# Fitting a helical minibinder to an S23 ribosomal protein

The surface that this minibinder covers is a stretch of helices on an S23 ribosomal protein from Veillonellaceae. Arginines and lysines cluster at one end, the middle mixes small and polar residues with isoleucine and glutamate, and the other end offers hydrophobic side chains beside more arginine. The binder, 75 residues long, lays two helices along this surface.

The target sequence is: MNYRRMIVWQKAMQLIDMTYDVVWRLPSEELYALSSQMRRAVVSIASNIAEGTGRGTDKDLRHFMTIARGSATELETQFLICLRLHYMTAEEIRPCMLLLDEIRRMLTILSIRGKA

The starting binder sequence is: SEEEEAKRFAEDLREYVERAKSLIDLLSKIRKEIEGDEEKEEEAERIDSNIDGLAAFVEEANEILDEYEEEKAKQ

Computed backbone of the complex, before any changes:
């Protein structure tokens, strides 16, 4: 199946746009730390969705969806760190957190199907 | 080759596991700092949920790595 038509991949691409928009708000000392890590994590979600669905086996689907789910949880943690460090407000991170919740639910379903 | 791809995937997965463990450690320290603070109840719930998600990932990733090591040992 073409991953570009998958809702979860489209939402992951949307999350990339949203994450890149907000990480510019981080202090310059975070440029090579938290900001870089958040950009890597969000890109990892989309790229692993594409890799897992592009390979065509249930084993690869399980493997890459597991990584994508781990990356999604890592990114959520990084947004919570931003909140705790007062880099962002709860209102500012809410849209990303809601989209992350949707993506994680879809990835869990896909990783379970890969185990079958 | 298939063997080289599996090795690279396993090494990448180990890196994800180590990052997840580091985040669990950090979140656990924060969770202890806010223990008993009623004003931070929502934050505590989010931390607990994130720790659970990272732990579930580590558990699943270790299953995949164990399967890889078993397959490698048969060769």
């Amino acid at each position: 199946m073409n991953y570009r038509r998958m809702i979860v991949w489209q939402k992951a691409m949307q999350l990339i746009d949203m994450t890149y928009d907000v990480v510019w708000r981080l202090p310059s000392e975070e440029l090579y730390a938290l900001s870089s890590q958040m950009r890597r994590a969000v890109v990892s979600i989309a790229s692993n969705i594409a890799e897992g669905t592009g390979r065509g086996t249930d084993k690869d689907l399980r493997h890459f969806m597991t990584i994508a789910r781990g990356s999604a949880t890592e990114l959520e943690t990084q947004f919570l760190i931003c909140l705790r460090l007062h880099y962002m407000t709860a209102e500012e991170i809410r849209p990303c957190m809601l989209l992350l919740d949707e993506i994680r639910r879809m990835l869990t379903i896909l990783s379970i199907r890969g185990k079958a | 080759s298939e063997e080289e791809e599996a090795k690279r995937f396993a090494e990448d997965l180990r890196e994800y596991v180590e990052r997840a463990k580091s985040l669990i450690d950090l979140l656990s320290k924060i969770r202890k700092e806010i223990e008993g603070d009623e004003e931070k109840e929502e934050e505590a719930e989010r931390i607990d949920s994130n720790i659970d998600g990272l732990a579930a990932f580590v558990e699943e990733a270790n299953e995949i790595l164990d399967e890889y090591e078993e397959e490698k040992a048969k060769q």

All structures and binding effects described here are computed, and none has been measured. Each mutant carries a replacement in the binder and is compared with the parent, meaning the best design so far.

## The middle of the first helix

What happens when L23I exchanges a leucine in the binder's first helix for its isomer? Predicted binding is reduced. Leu23 rests against the target's Glu74 and Thr77, and Ile23 does the same, so the contacts do not explain the difference. Isoleucine branches closer to the backbone and is somewhat less suited to a helix, which may contribute.

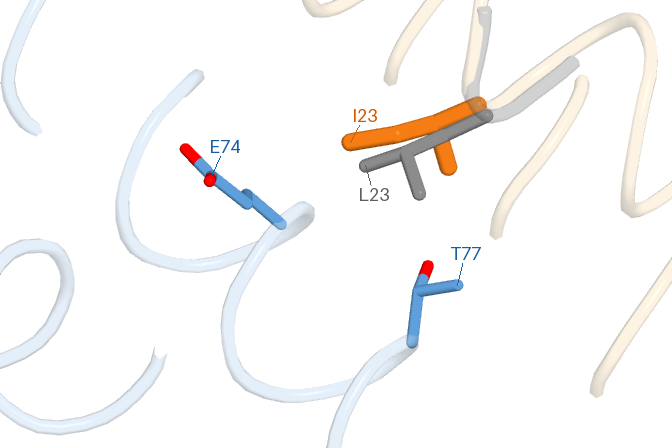
L23I is shown with the old side chain in gray, the new one in orange, and the target's Glu74 and Thr77 in blue. In every panel, a dashed line is a polar contact in that particular model; only those that persist from model to model count as bonds in the text.

## The second helix and the basic patch

Can the second helix give up a negative charge through E60A? Predicted affinity is lower for this mutant. The binder's Glu60 forms salt bridges with the target's Arg62 and Lys115 and lies against its Thr66, whereas alanine only grazes target residues Thr66 and Arg69.

The binder's Glu63 also loses its bridge to Arg62, while its Asn50 gains contact with the target's Leu80. The lost charge pairs probably outweigh that extra packing.

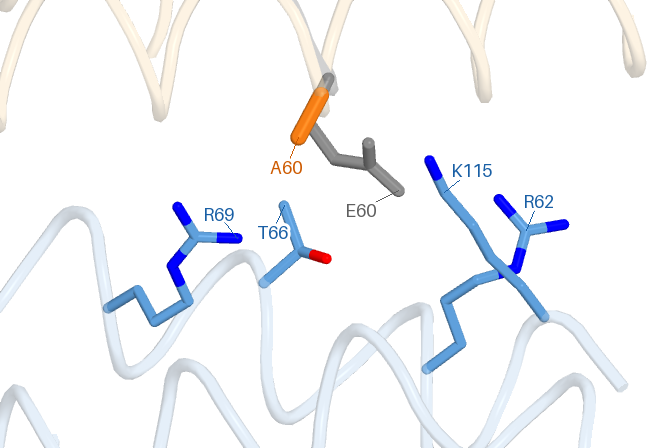
E60A is drawn with target residues Arg62, Thr66, Arg69 and Lys115.

How does a charge reversal one turn along, E63R, compare with the parent? Predicted binding is far weaker. In the parent, Glu63 pairs with the target's Arg62 and Lys115. The mutant cannot be placed reliably on the target, so its contacts are unknown, but repulsion between the new arginine and those positive partners is a likely cause.

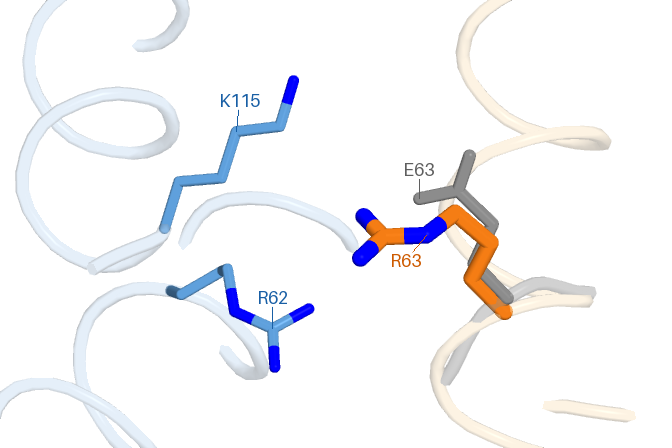
E63R appears beside the target's Arg62 and Lys115.

What if I64E adds a negative charge at the next position? It greatly reduces predicted binding. The binder's Ile64 sits against the target's His63 and Thr66, and no dependable arrangement emerges with glutamate in its place. Even beside a basic patch, this position seems to need nonpolar packing, and a carboxylate is costly to shield from water.

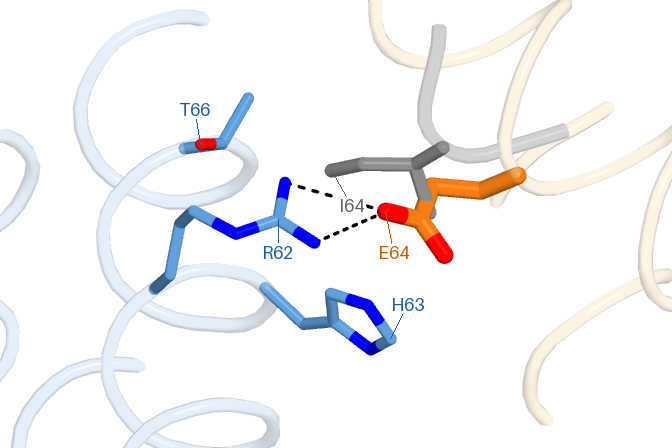
I64E is shown among target residues Arg62, His63 and Thr66.

Does it matter if F57M trades an aromatic ring on this helix for a flexible chain? Yes, predicted affinity is much lower. The binder's Phe57 covers the target's Thr66 and Gly70. Because glycine has no side chain, it leaves a shallow spot where a flat ring can lie close to the backbone. Methionine may cover that spot poorly, though the modelled complex is too uncertain to show it.

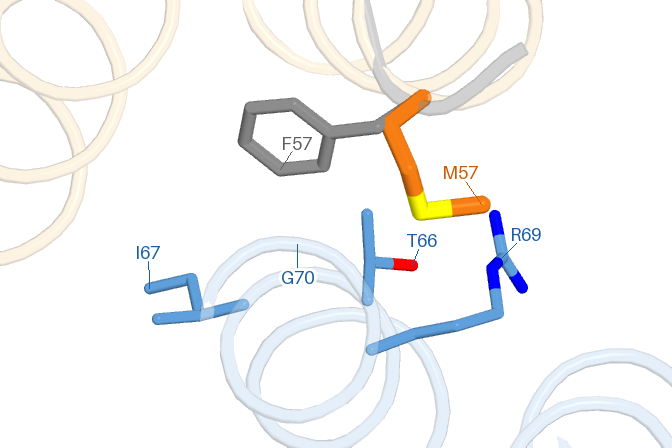
F57M is laid onto the parent's pose, with the target's Thr66, Ile67, Arg69 and Gly70.

Farther toward the binder's C terminus, what does E67R do? The mutant is predicted to bind much more weakly. The parent's Glu67 makes a salt bridge with the target's Arg62, which an arginine cannot reproduce. There is no trustworthy placement for the mutant, but turning an attraction into a repulsion would account for the result. The starting design is still the parent.

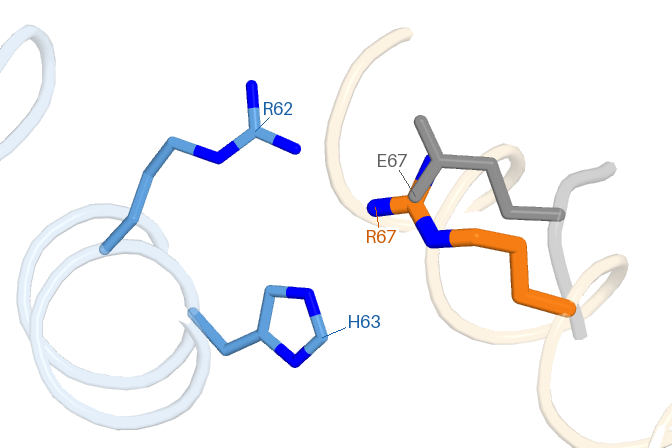
E67R is pictured with Arg62 and His63 of the target.

## Along the target's threonines

What comes of L23N, which puts a small amide in the middle of the first helix? Predicted binding is greatly improved, and this mutant becomes the parent. Leu23 touches the target's Glu74 and Thr77, while Asn23 keeps only the contact with Thr77.

The gains appear elsewhere. The binder's Arg19 now leans on the target's Glu74, its Glu43 meets the target's Leu83, and its Asn50 forms a hydrogen bond to the backbone of the target's Thr73. One reading is that a smaller, polar residue suits these polar surroundings better than leucine or isoleucine and lets both helices settle. A replacement is worth examining beyond its own contacts.

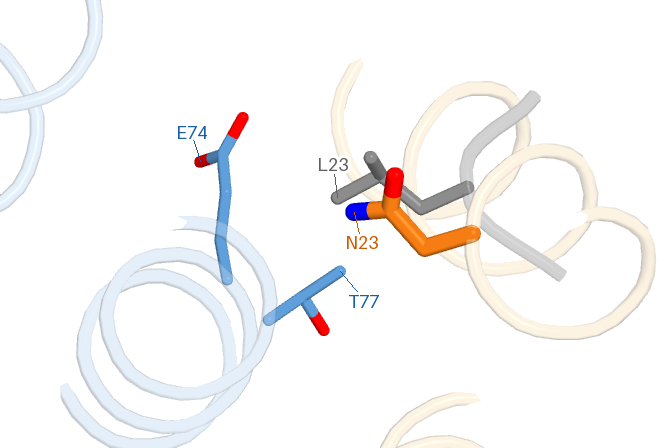
L23N is shown next to the target's Glu74 and Thr77.

With Asn23 carried forward, how does A61E on the second helix fare? Predicted affinity falls sharply. The binder's Ala61 only brushes the target's Thr66, and the mutant's position on the target is unresolved. So light a contact explains little, but there may be no room here for a longer, charged side chain.

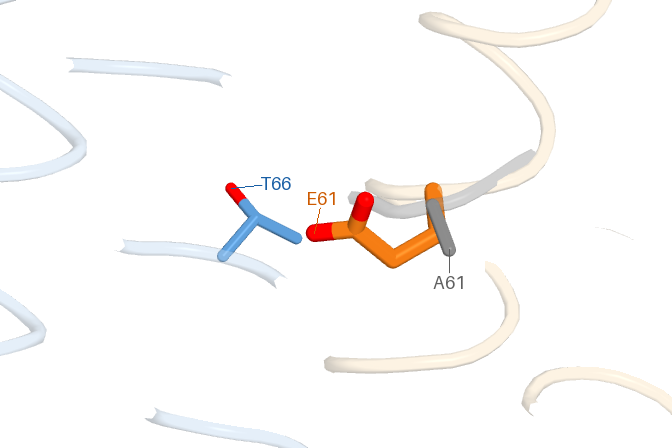
A61E is overlaid on the parent's pose near the target's Thr66.

## The first helix toward the hydrophobic end

Can histidine stand in for leucine in L26H? No, predicted binding is much weaker. The binder's Leu26 lies against the target's Ile81, a simple pairing of hydrocarbon side chains. Histidine is flatter and more polar, and presumably a poorer partner for isoleucine, although its own contacts cannot be assigned with confidence.

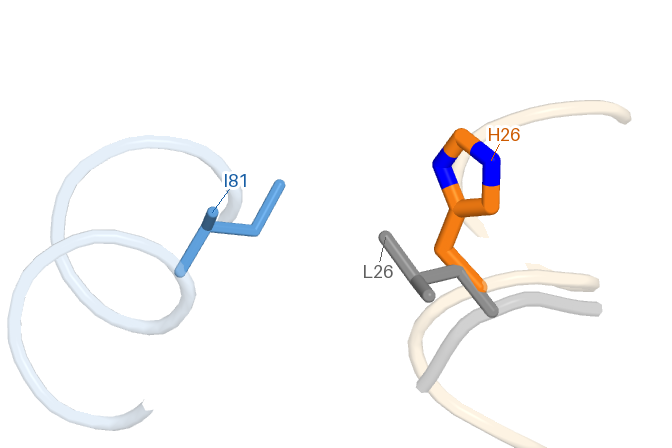
L26H is drawn with the target's Ile81.

What about a long, charged side chain next door, as in L27R? This replacement brings a large drop in predicted affinity. In the parent, Leu27 rests on the target's Thr77, whose methyl group offers some nonpolar surface. The target's Glu74 and Glu76 are nearby, but no reliable structure emerges to support a salt bridge with either. Arginine may be too long or too polar for the space.

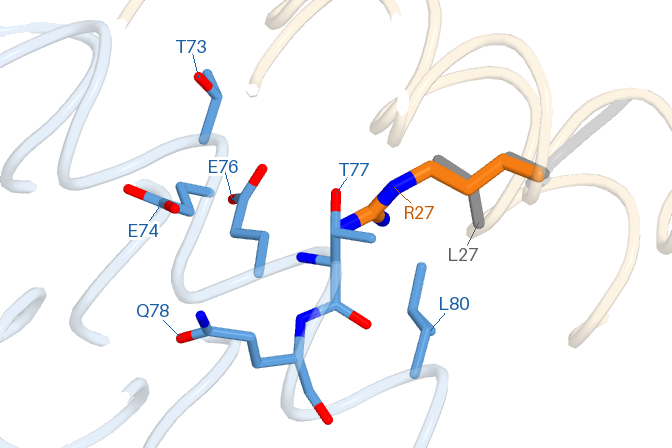
L27R is laid onto the parent's pose among target residues Thr73, Glu74, Glu76, Thr77, Gln78 and Leu80.

Is the answer different for the shorter, mostly neutral side chain of L27H? Predicted binding is again greatly reduced. The leucine that meets the target's Thr77 is gone, and where this mutant sits is also uncertain. Since both arginine and histidine fare badly, charge alone is an unlikely explanation, and the position appears to favor leucine's shape and nonpolar character.

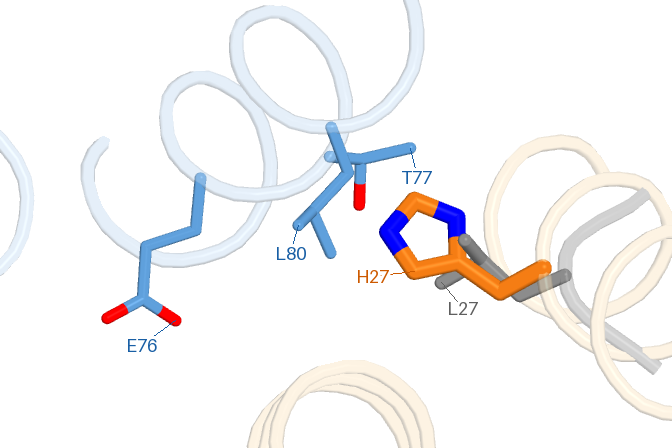
L27H is superimposed on the parent's pose with the target's Glu76, Thr77 and Leu80.

## The basic patch and its surroundings

How does the second helix respond to an aromatic ring, introduced by E67F? Predicted affinity is far below the parent's. Phenylalanine cannot make the salt bridge that joins the binder's Glu67 to the target's Arg62. Rings can stack against arginine, but no convincing complex is found here. Taken with E67R, this suggests that the negative charge itself is valuable, since a neutral replacement is also costly.

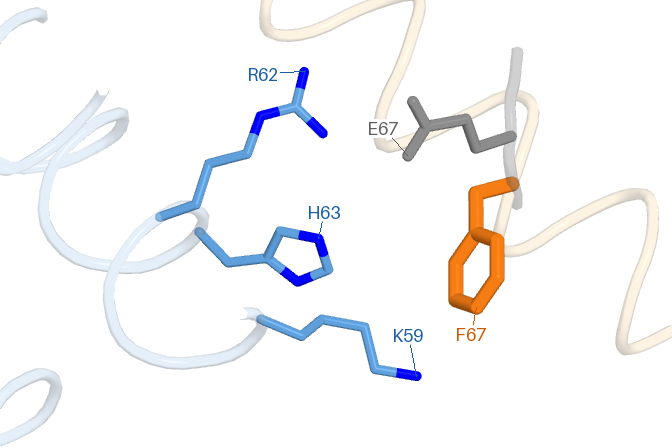
E67F is shown with target residues Lys59, Arg62 and His63.

Across on the first helix, what follows when Y16W enlarges a ring? Much weaker binding is predicted. The binder's Tyr16 forms a hydrogen bond to the target's Ser44 and nestles against its Ile67 and Ser71. Tryptophan lacks the hydroxyl and needs more room. Either difference could be responsible, and without a credible structure for the mutant they cannot be separated.

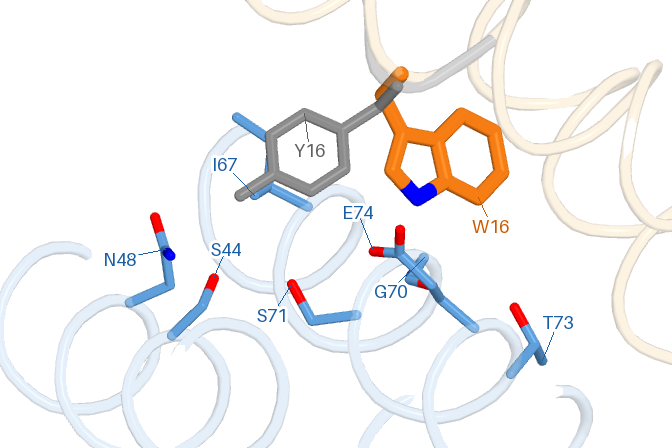
Y16W is laid onto the parent's pose, with target residues including Ser44, Ile67 and Ser71.

Does removing a single carbon, as I64V does, make a difference? It makes a large one, with predicted binding strongly reduced. In this parent, Ile64 fits against the target's Arg62, His63 and Thr66, whereas the valine mutant has no well-defined fit. Valine is still hydrophobic, so this result and I64E together suggest that the position needs reach as well as nonpolar character.

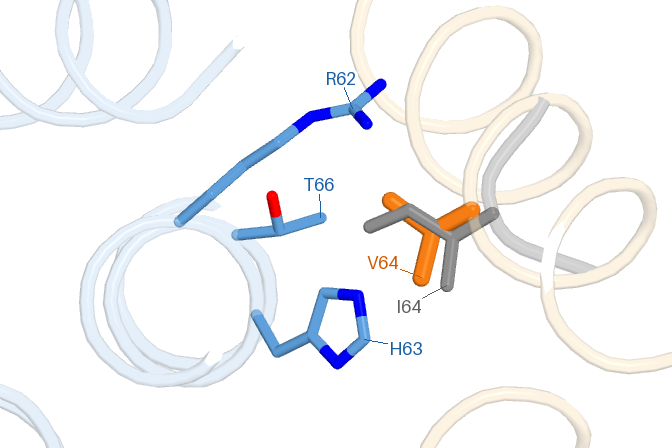
I64V appears with the target's Arg62, His63 and Thr66.

## The polar center

What is the effect of R19T, which shortens a side chain on the first helix and removes its charge? Predicted affinity is much lower. The binder's Arg19 both lies along the target's Glu74 and forms a salt bridge with it. The mutant's contacts remain undetermined, but threonine cannot supply that charge pair and is probably too short to keep the packing.

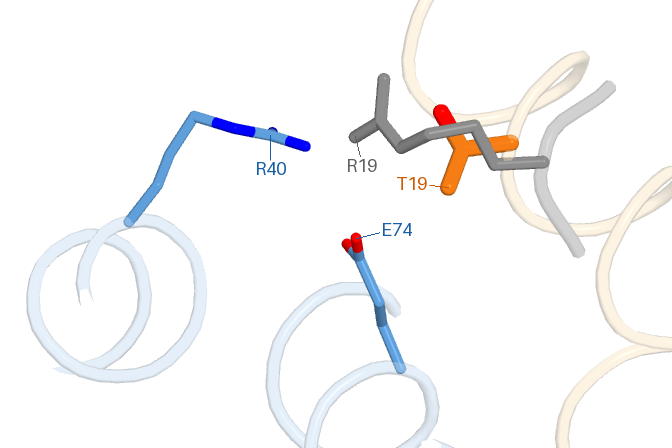
R19T is drawn with Arg40 and Glu74 of the target.

And if L54H places a polar ring on the second helix? Predicted binding is stronger, so the new parent carries L23N+L54H. Leu54 sits against the target's Thr73, and His54 preserves that contact while adding a hydrogen bond to the target's Thr77.

Threonine offers both a methyl group and a hydroxyl, and histidine can pack and hydrogen-bond at once, which plausibly explains the gain. The contrast with L26H, at a position facing isoleucine, shows how the same substitution can depend on its surroundings.

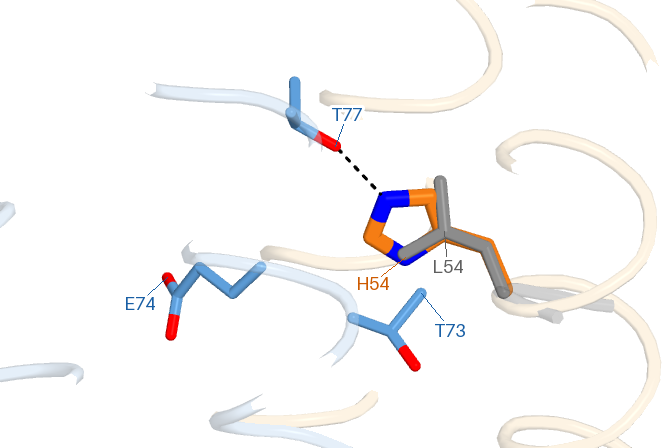
L54H is shown with target residues Thr73, Glu74 and Thr77.

With His54 in place, how does a hydrophobic side chain do in N23I? Predicted binding is greatly reduced. The parent's Asn23 touches the target's Thr77, while the isoleucine mutant yields no reliable bound arrangement. The direction agrees with the earlier results at this position, where asparagine is favored over leucine, and leucine over isoleucine. Asn23 stays.

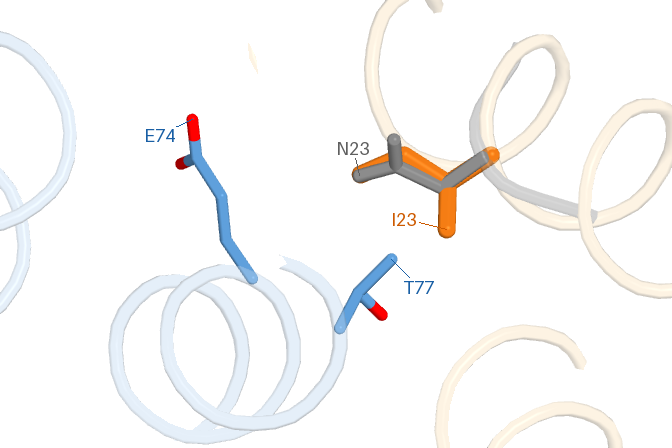
N23I is pictured beside the target's Glu74 and Thr77.

## The N-terminal part of the first helix

What does proline do to the first helix in L13P? The mutant has lower predicted affinity and is not carried forward. Pro13 still touches the target's Ile67, as Leu13 does. However, the binder's Glu5 loses its salt bridge to the target's Arg55, and its Phe9 loses contact with the target's His63 and Phe64. Proline lacks the backbone hydrogen that helical bonding requires, so it probably bends or loosens the start of the helix.

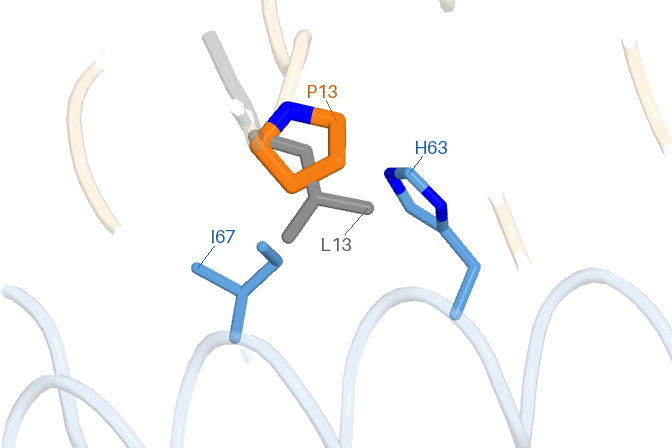
L13P is drawn with the target's His63 and Ile67.

## What this surface asks of a binder

The best design overall is L23N+L54H, with far stronger predicted binding than the starting design and a confidently modelled interface.

Its sequence is: SEEEEAKRFAEDLREYVERAKSNIDLLSKIRKEIEGDEEKEEEAERIDSNIDGHAAFVEEANEILDEYEEEKAKQ

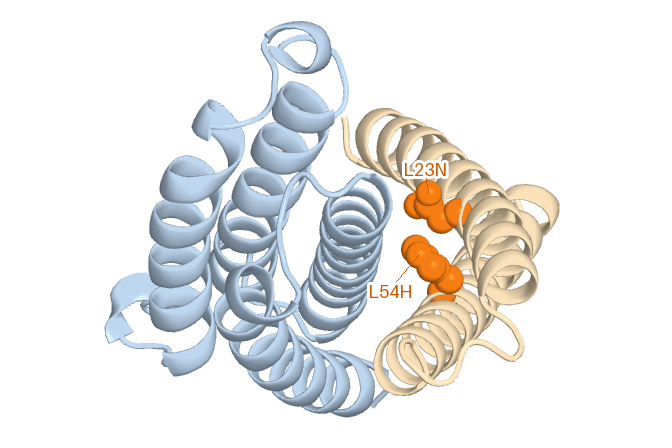
The whole final complex shows the target in pale blue and the binder in pale orange, with the side chains changed by L23N+L54H as orange spheres.

At the basic patch, the predictions favor glutamates at binder positions 60, 63 and 67, facing the area formed by the target's Arg62 and Lys115. Beside them they favor closely fitted nonpolar side chains: the binder's Ile64 against the target's Arg62, His63 and Thr66, and the ring of its Phe57 over the target's Thr66 and Gly70.

In the center, they favor polar groups matched to polar partners. The binder's Tyr16 reaches the target's Ser44, its Arg19 pairs with the target's Glu74, and its Asn23 and His54 both meet the target's Thr77. Just beyond, leucines remain preferred at binder positions 26 and 27, against the target's Ile81 and Thr77 respectively, so facing a threonine does not by itself call for a polar residue.

The predictions argue against removing or reversing the charges in the salt bridges tested, putting polar side chains at binder positions 26, 27 or 64, replacing the binder's small Ala61 with glutamate, or interrupting its first helix with proline. They also discourage the seemingly mild I64V, F57M and Y16W, which suggests that this target is as particular about a side chain's size and shape as about its chemical class.